# Reading a minibinder interface, one mutant at a time

The surface this minibinder covers is formed mainly by helices, with a small contribution from a strand, on a plasmid stabilization protein from Verrucomicrobiota. All structures and binding changes here are computed, and none has been checked by measurement.

Target sequence: MKLVFQREALEEYRDAAAHIAESSAQNSQLFIQRVEAAIAYVLQHPDSNIRGRHGTLRRKVHRQSHWLVYRRLPSDPETIEIIAIAHERRGEEYWEARFRPMEPPATPLK

Starting binder: MSEKAKEVAKQLLKMSKVSSAVFVDVMYEQIKNGKMIEMTYNGITLDKEDAKEVYDEFYRLMQ

Predicted complex (target, then binder):
């Protein structure tokens, strides 16, 4: 399975990690490790998570206040596209503007 | 470059590229801005100079 992030999802991930680090670098590292574990699970079990709107799925990031929102790309089902690292207090609809069927992969990391 | 920086950069490549980049960026920003003196990754303690070397080496490997 390949992995891509939508630009907004990557910004959201980086911003969350940076925000947590303002009060605890250790907790920021744990957040990243737990997001990585959720990603790893999704790559191994892409269809086993909770279904959502627009053909998306979601997996709770263990012991964090976030959901990993993703889909299998319709044009390339071997690619997982991360749409959001969604804080649990936000509604599911806020990331719908990010939903871009048949879009190319997100910009590479810098 | 220190042996610690090489080992940490190598270990970071075992994570997804996105997660390792997020970690490296946050680590470097925290140490560069003086918000922490050192940090630990997988039992390896990095001071300010180590973190700069990890940052540089990680992004060199990503080219």
């Amino acid at each position: 399975m390949k992995l891509v992030f939508q630009r907004e999802a990557l910004e959201e991930y980086r911003d969350a990690a940076a925000h947590i680090a303002e009060s605890s670098a250790q907790n920021s590292q744990l957040f990243i490790q737990r997001v990585e574990a959720a990603i790893a699970y999704v790559l191994q079990h892409p269809d086993s998570n909770i279904r959502g709107r627009h053909g998306t799925l979601r997996r709770k990031v263990h012991r964090q206040s976030h959901w990993l929102v993703y889909r299998r790309l319709p044009s390339d089902p071997e690619t997982i596209e991360i749409i959001a690292i969604a804080h649990e207090r936000r509604g599911e609809e806020y990331w719908e503007a990010r939903f871009r069927p048949m879009e190319p992969p997100a910009t590479p990391l810098k | 470059m220190s042996e610690k920086a090489k080992e940490v950069a190598k270990q970071l490549l075992k994570m997804s590229k996105v997660s390792s980049a997020v970690f490296v960026d946050v680590m470097y920003e925290q140490i560069k801005n003086g918000k922490m003196i050192e940090m630990t990754y997988n039992g390896i303690t990095l001071d300010k100079e180590d973190a700069k070397e990890v940052y540089d080496e990680f992004y060199r490997l990503m080219q």

The binder's second helix makes most of the contacts. Its V18 and V22 flank target Y13, S19 hydrogen-bonds to target Y13 and E36, and D25 forms a salt bridge with target R14. Farther along, F23 rests on target Q29 and I32, and V26 on target A17 and A18.

Replacements are always in the binder. Each mutant is built from, and compared with, the current lead, initially the starting design.

## The ends of the contact helix

Where does M15K, S16G, Q30R belong: stronger binder, weaker binder or no change?

Prediction: Stronger binder. K15 loses methionine's contact with target E36, and G16 gives up the loop's hydrogen bonds to it. R30 lies against target A21, as glutamine did, and binder M27 now reaches target A25. No single replacement can be credited, and all three enter the lead.

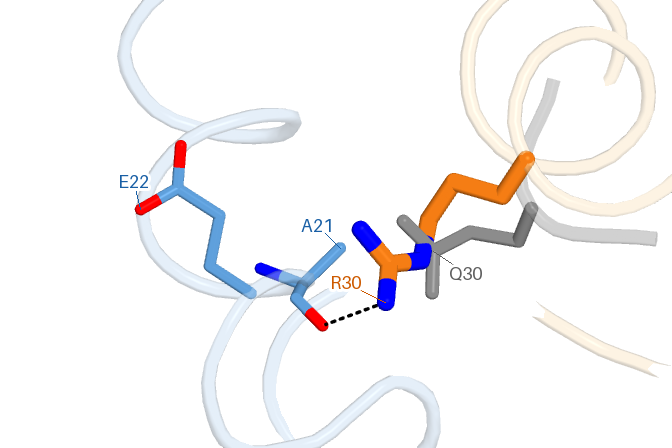
Q30R beside target A21 and E22, with the old side chain gray, the new one orange and target residues blue. In every panel, a dashed line is a polar contact in that particular model; the discussion ignores those that don't recur across predictions.

## Around target Y13 and E36

How does S19N, D25E, M62F alter the interaction with the target?

Prediction: It is greatly diminished, and no reliable pose emerges. S19 and D25 supplied the hydrogen bonds and salt bridge, and longer side chains may misplace those polar groups. M62, in the third helix, had no stable contact.

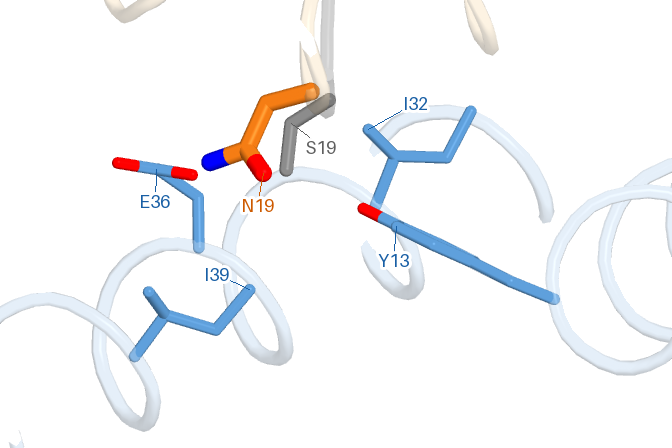
S19N overlaid on the lead's pose, near target Y13 and E36.

Is S19Y, M27W positive, negative or null for affinity?

Prediction: Strongly negative, most likely. The model cannot place this mutant with confidence. Large rings replace the serine bonded to target Y13 and E36 and the flexible methionine on target A25, so crowding is plausible at either site.

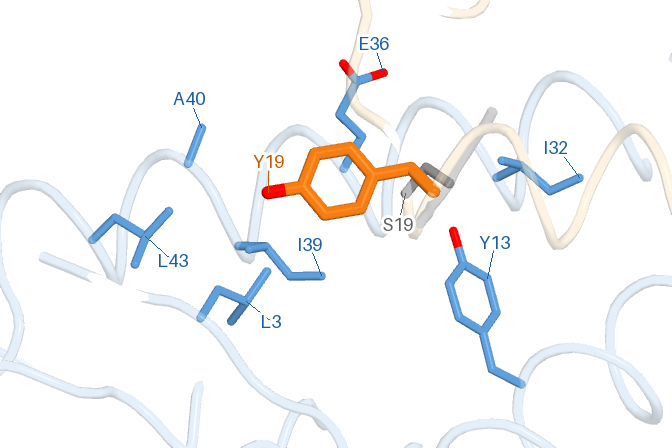
S19Y among target Y13, I32, E36 and I39.

Does K17E, V18M outperform the current lead?

Prediction: No, it falls far short, with an uncertain pose. Both original residues touched target L109, and V18 also packed against target F5 and Y13. The charge reversal or the longer hydrophobic side chain could be responsible.

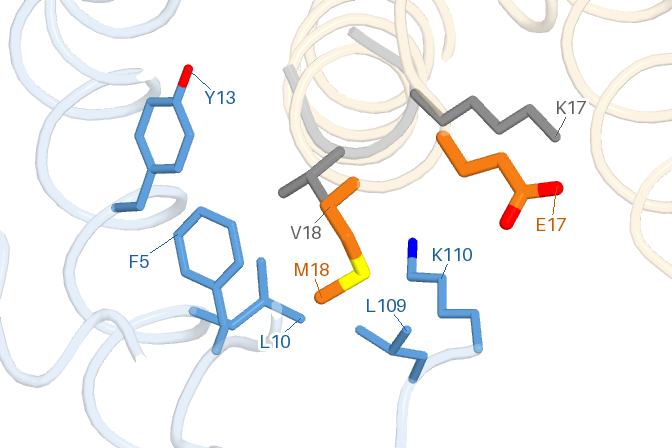
V18M and K17E near target F5, Y13 and L109.

## The middle of the contact helix

Is V22E, F23Y expected to strengthen or weaken binding?

Prediction: Weaken it sharply, leaving no dependable pose. V22 sat among target Y13, R14 and I32, where burying a carboxylate would probably be costly. The accompanying tyrosine adds a hydroxyl to the ring that lay on target Q29 and I32.

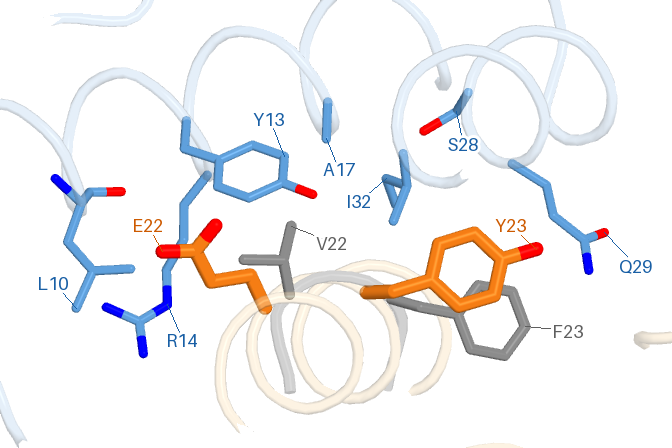
V22E and F23Y overlaid on the lead's pose, near target Y13, Q29 and I32.

Does V26L, R30K improve binding, or is it a liability?

Prediction: A major liability, and the binder's placement is unresolved. V26 fitted against target A17 and A18, a surface that may leave little room for leucine. At target A21, lysine keeps arginine's charge but loses its broad guanidinium group.

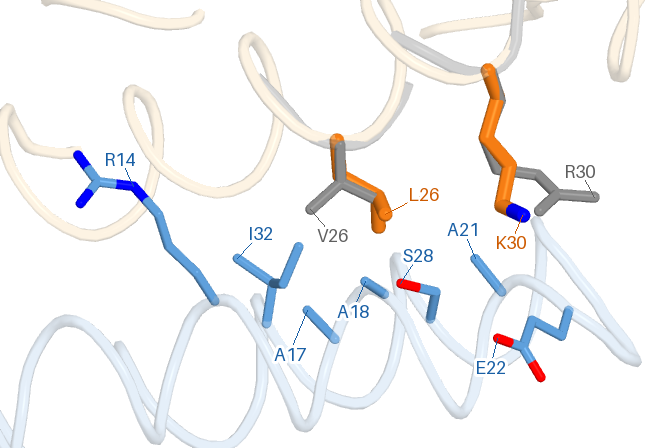
V26L and R30K overlaid on the lead's pose, near target A17, A18 and A21.

Is F23H, D25K, M36L a stronger binder, a weaker one or unchanged?

Prediction: Much weaker, with no trustworthy pose. D25K puts a positive charge where aspartate paired with target R14, suggesting repulsion. Histidine also offers target I32 a more polar ring, and leucine replaces the loop methionine that touched target A25.

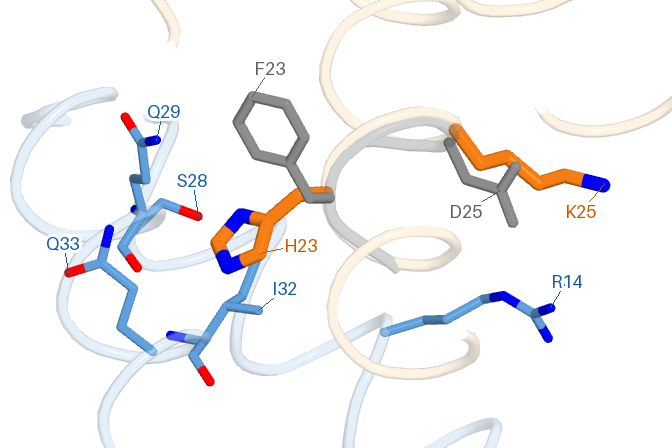
F23H and D25K overlaid on the lead's pose, near target R14, Q29 and I32.

What does K17Q, F23I, Y41F do to the interaction?

Prediction: It diminishes it severely, and no clear pose is found. Isoleucine may cover target Q29 and I32 less well than a flat ring. The mutant also removes K17's charge near target L109 and the hydroxyl of Y41, a strand residue that only grazed target Q29.

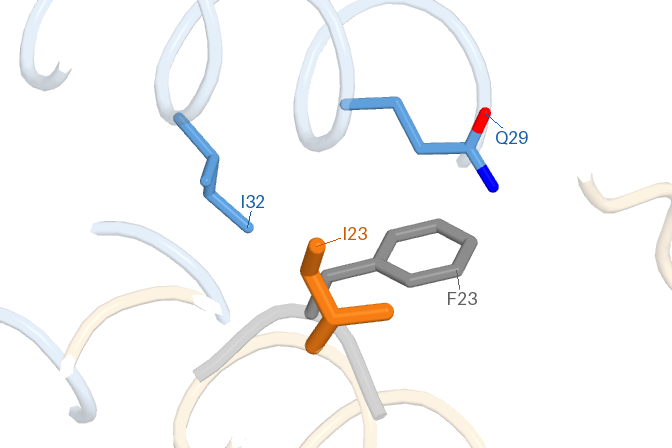
F23I beside target Q29 and I32.

How does F23Y, E49K rate for affinity: positive, negative or null?

Prediction: Positive, most likely. Y23 keeps the packing on target Q29 and I32, and S19 adds packing against target Y13. Position 49, in the third helix, has no lasting contact before or after. Both replacements join the lead. Since tyrosine is tolerated here, V22E becomes the likelier cause of the earlier V22E, F23Y loss.

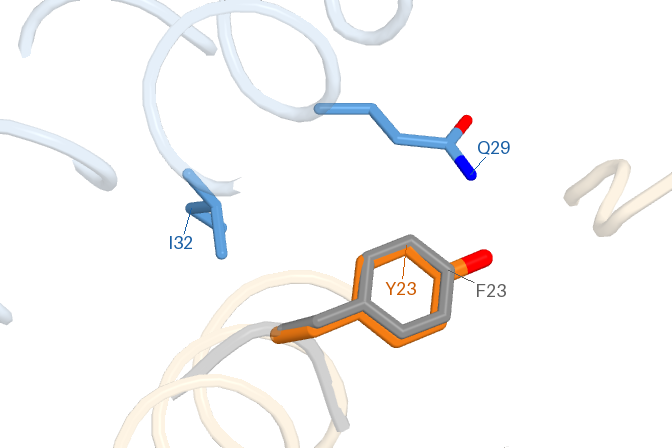
F23Y beside target Q29 and I32.

## Along the length of the contact face

Does S19E, Y23A, R30M bind better than the current lead?

Prediction: No, far worse, and its pose is in doubt. Glutamate brings a like charge toward target E36, alanine strips the ring from target Q29 and I32, and methionine cannot make the hydrogen bond that R30 now donates to target A21's backbone. Any of these could contribute.

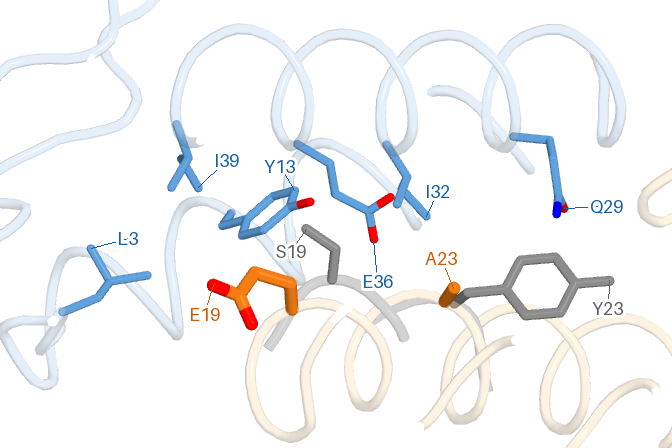
S19E and Y23A near target Y13, Q29, I32 and E36.

Should V18W, R30V, M62Q strengthen or weaken binding?

Prediction: Weaken it greatly, and the binder shifts. W18 leaves valine's site on target F5, Y13 and L109 and only brushes target L3, suggesting it is too bulky. V30 loses target A21 and skims target A17 and A18, while position 62 stays out of contact. K15 gains a salt bridge to target E36, but S19's bond to that residue and M27's contact with target A25 disappear.

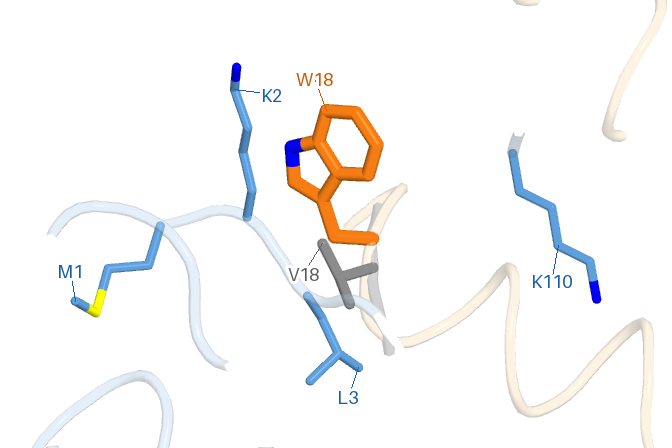
V18W near target L3 and K110, with the old binder overlaid on the new pose.

Is K17E, S19T, M62H an improvement or a liability?

Prediction: A serious liability, with no convincing pose. Threonine retains a hydroxyl, but its extra methyl may crowd target Y13 and E36. K17, which lies against target K110 in this lead, is also reversed in charge, so the cause is ambiguous. M62 had no regular partner to lose.

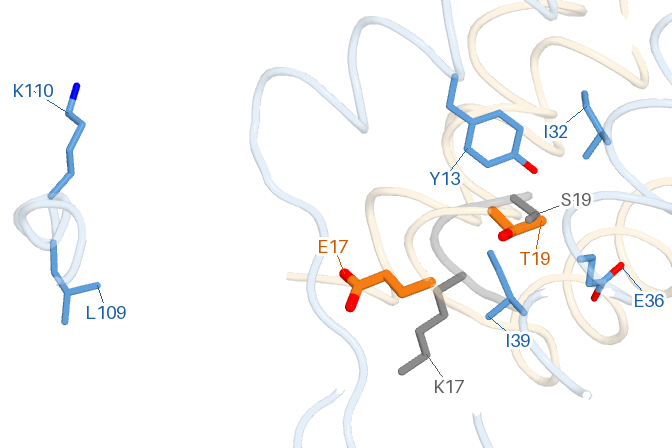
S19T and K17E near target Y13, E36 and K110.

Which bin fits G16S, Y23F, R30Q: stronger, weaker or no change?

Prediction: Weaker. All three restore starting residues. F23 keeps the ring's contacts, and S16 regains a backbone hydrogen bond to target E36. K15 also pairs with that glutamate, and binder T40 bonds to target Q29. However, Q30 loses the bond to target A21, S19 loses its bond to target E36 and its packing on target Y13, and M27 leaves target A25. The new polar contacts apparently do not compensate.

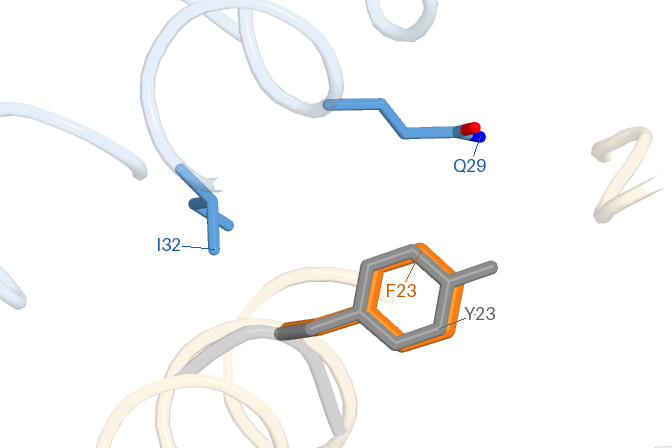
Y23F beside target Q29 and I32.

How is the interaction affected by K17Y, S19K, Y23K?

Prediction: It is heavily diminished, and the pose cannot be pinned down. Lysine might seem a good partner for target E36, but it is probably too long for serine's place. The ring on target Q29 and I32 is also removed, and tyrosine replaces the lysine beside target K110.

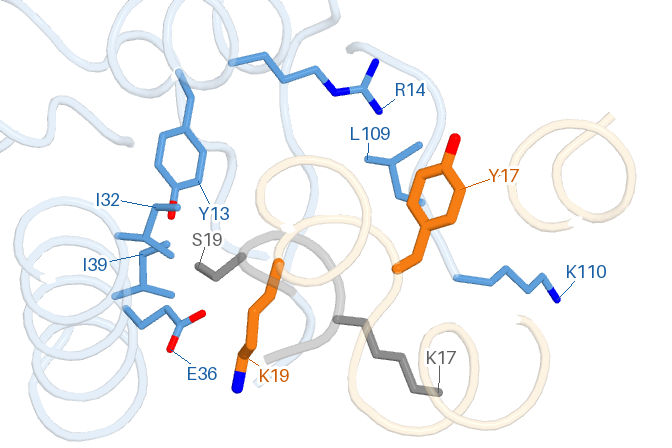
S19K and K17Y near target Y13, E36 and K110.

## Around target A21 and A25

For affinity, is S20G, M36L positive, negative or null?

Prediction: Very negative, most likely. L36 loses the loop's contact with target A25, and S19 stops packing on target Y13. Position 20, in the contact helix, has no persistent target contact as either residue. These small changes do not readily explain so large a drop.

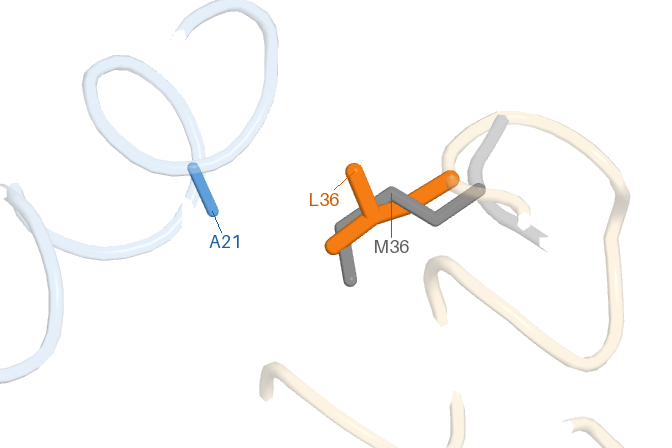
M36L near target A21, with the old binder overlaid on the new pose.

Does K17W, M27L, R30L surpass the current lead?

Prediction: No, it trails by a wide margin. W17 leaves target K110, L27 no longer reaches target A25, and S19's packing on target Y13 goes. L30 still touches target A21 but cannot hydrogen-bond to its backbone through the side chain. Hydrophobicity seems a poor substitute for reach and polarity here.

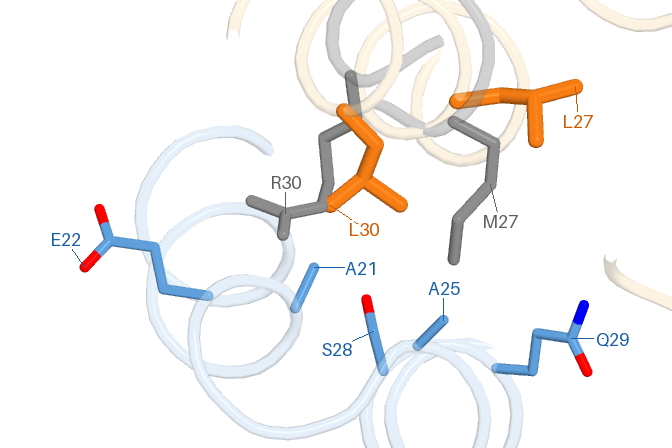
R30L and M27L near target A21 and A25.

## The hydrophobic contacts and their surroundings

Will V18I, Y23N, R30K strengthen or weaken modelled binding?

Prediction: Weaken it substantially. I18 keeps target F5 but trades target Y13 and L109 for P108. N23 hydrogen-bonds to target Q29 and still touches target I32, though with less surface than a ring offers. K30 lacks arginine's bond to target A21, and M27 loses target A25. Even similar side chains appear to disturb the fit.

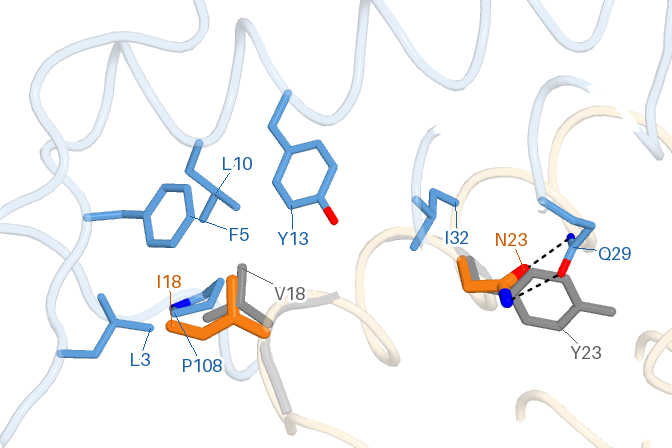
V18I and Y23N near target F5, Y13, Q29 and I32.

Does V22E, V26I, R30E help binding or hinder it?

Prediction: It hinders it badly, and no credible pose results. Glutamate again replaces the valine against target Y13 and I32. Isoleucine adds bulk at target A17 and A18, and E30 cannot donate arginine's hydrogen bond to target A21.

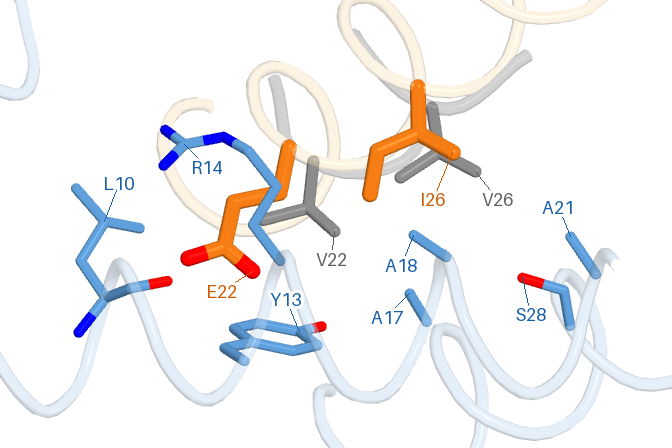
V22E and V26I overlaid on the lead's pose, near target Y13, A17 and A18.

Should S20G, I37K, D50E be sorted as stronger, weaker or unchanged?

Prediction: Stronger, and all three are kept. None has a sustained target contact before or after, whether in the contact helix (20), a loop (37) or the third helix (50). S19's packing on target Y13 and M36's on target A25 even disappear, so the contacts do not explain the gain. S20G is tolerated here, which casts suspicion on M36L in their earlier pairing.

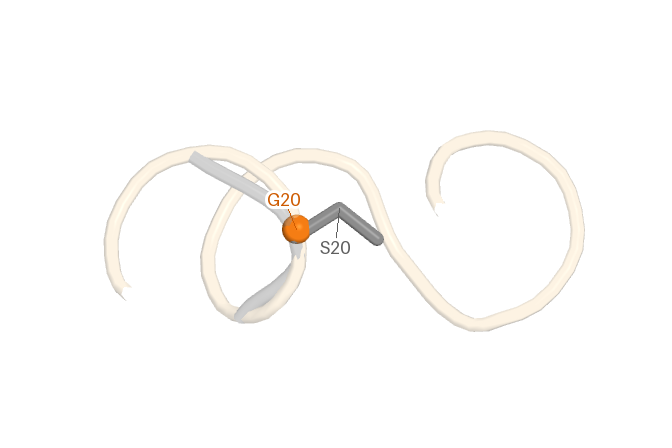
S20G, with no target residue close enough to be drawn.

## What this target wants from a binder

The best design carries M15K, S16G, S20G, F23Y, Q30R, I37K, E49K and D50E. It is predicted to bind far better than the start, with a confidently modelled interface.

Final binder: MSEKAKEVAKQLLKKGKVSGAVYVDVMYERIKNGKMKEMTYNGITLDKKEAKEVYDEFYRLMQ

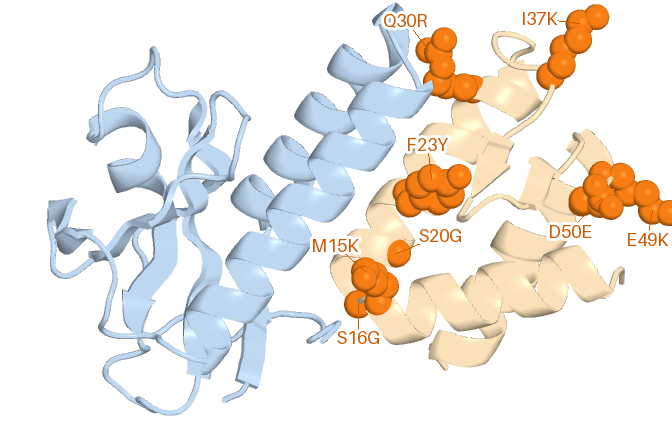
The final complex, with the target pale blue, the binder pale orange and side chains that differ from the start as orange spheres.

The predictions favor compact hydrophobic side chains along the second helix: V18 on target F5 and Y13, V22 among target Y13, R14 and I32, and V26 on target A17 and A18. They favor a small hydroxyl at 19 for target Y13 and E36, and aspartate at 25 for target R14. Toward the far end, they prefer tyrosine at 23 on target Q29 and I32, flexible methionine at 27 on target A25 and S28, and arginine at 30 on target A21.

They disfavor extra bulk at 18, 19 or 26, an acid at 22, a positive charge at 25, loss of the six-membered ring at 23, and replacement of K17 or M36. Because every mutant combines replacements, these preferences are inferred from combinations and are not isolated effects.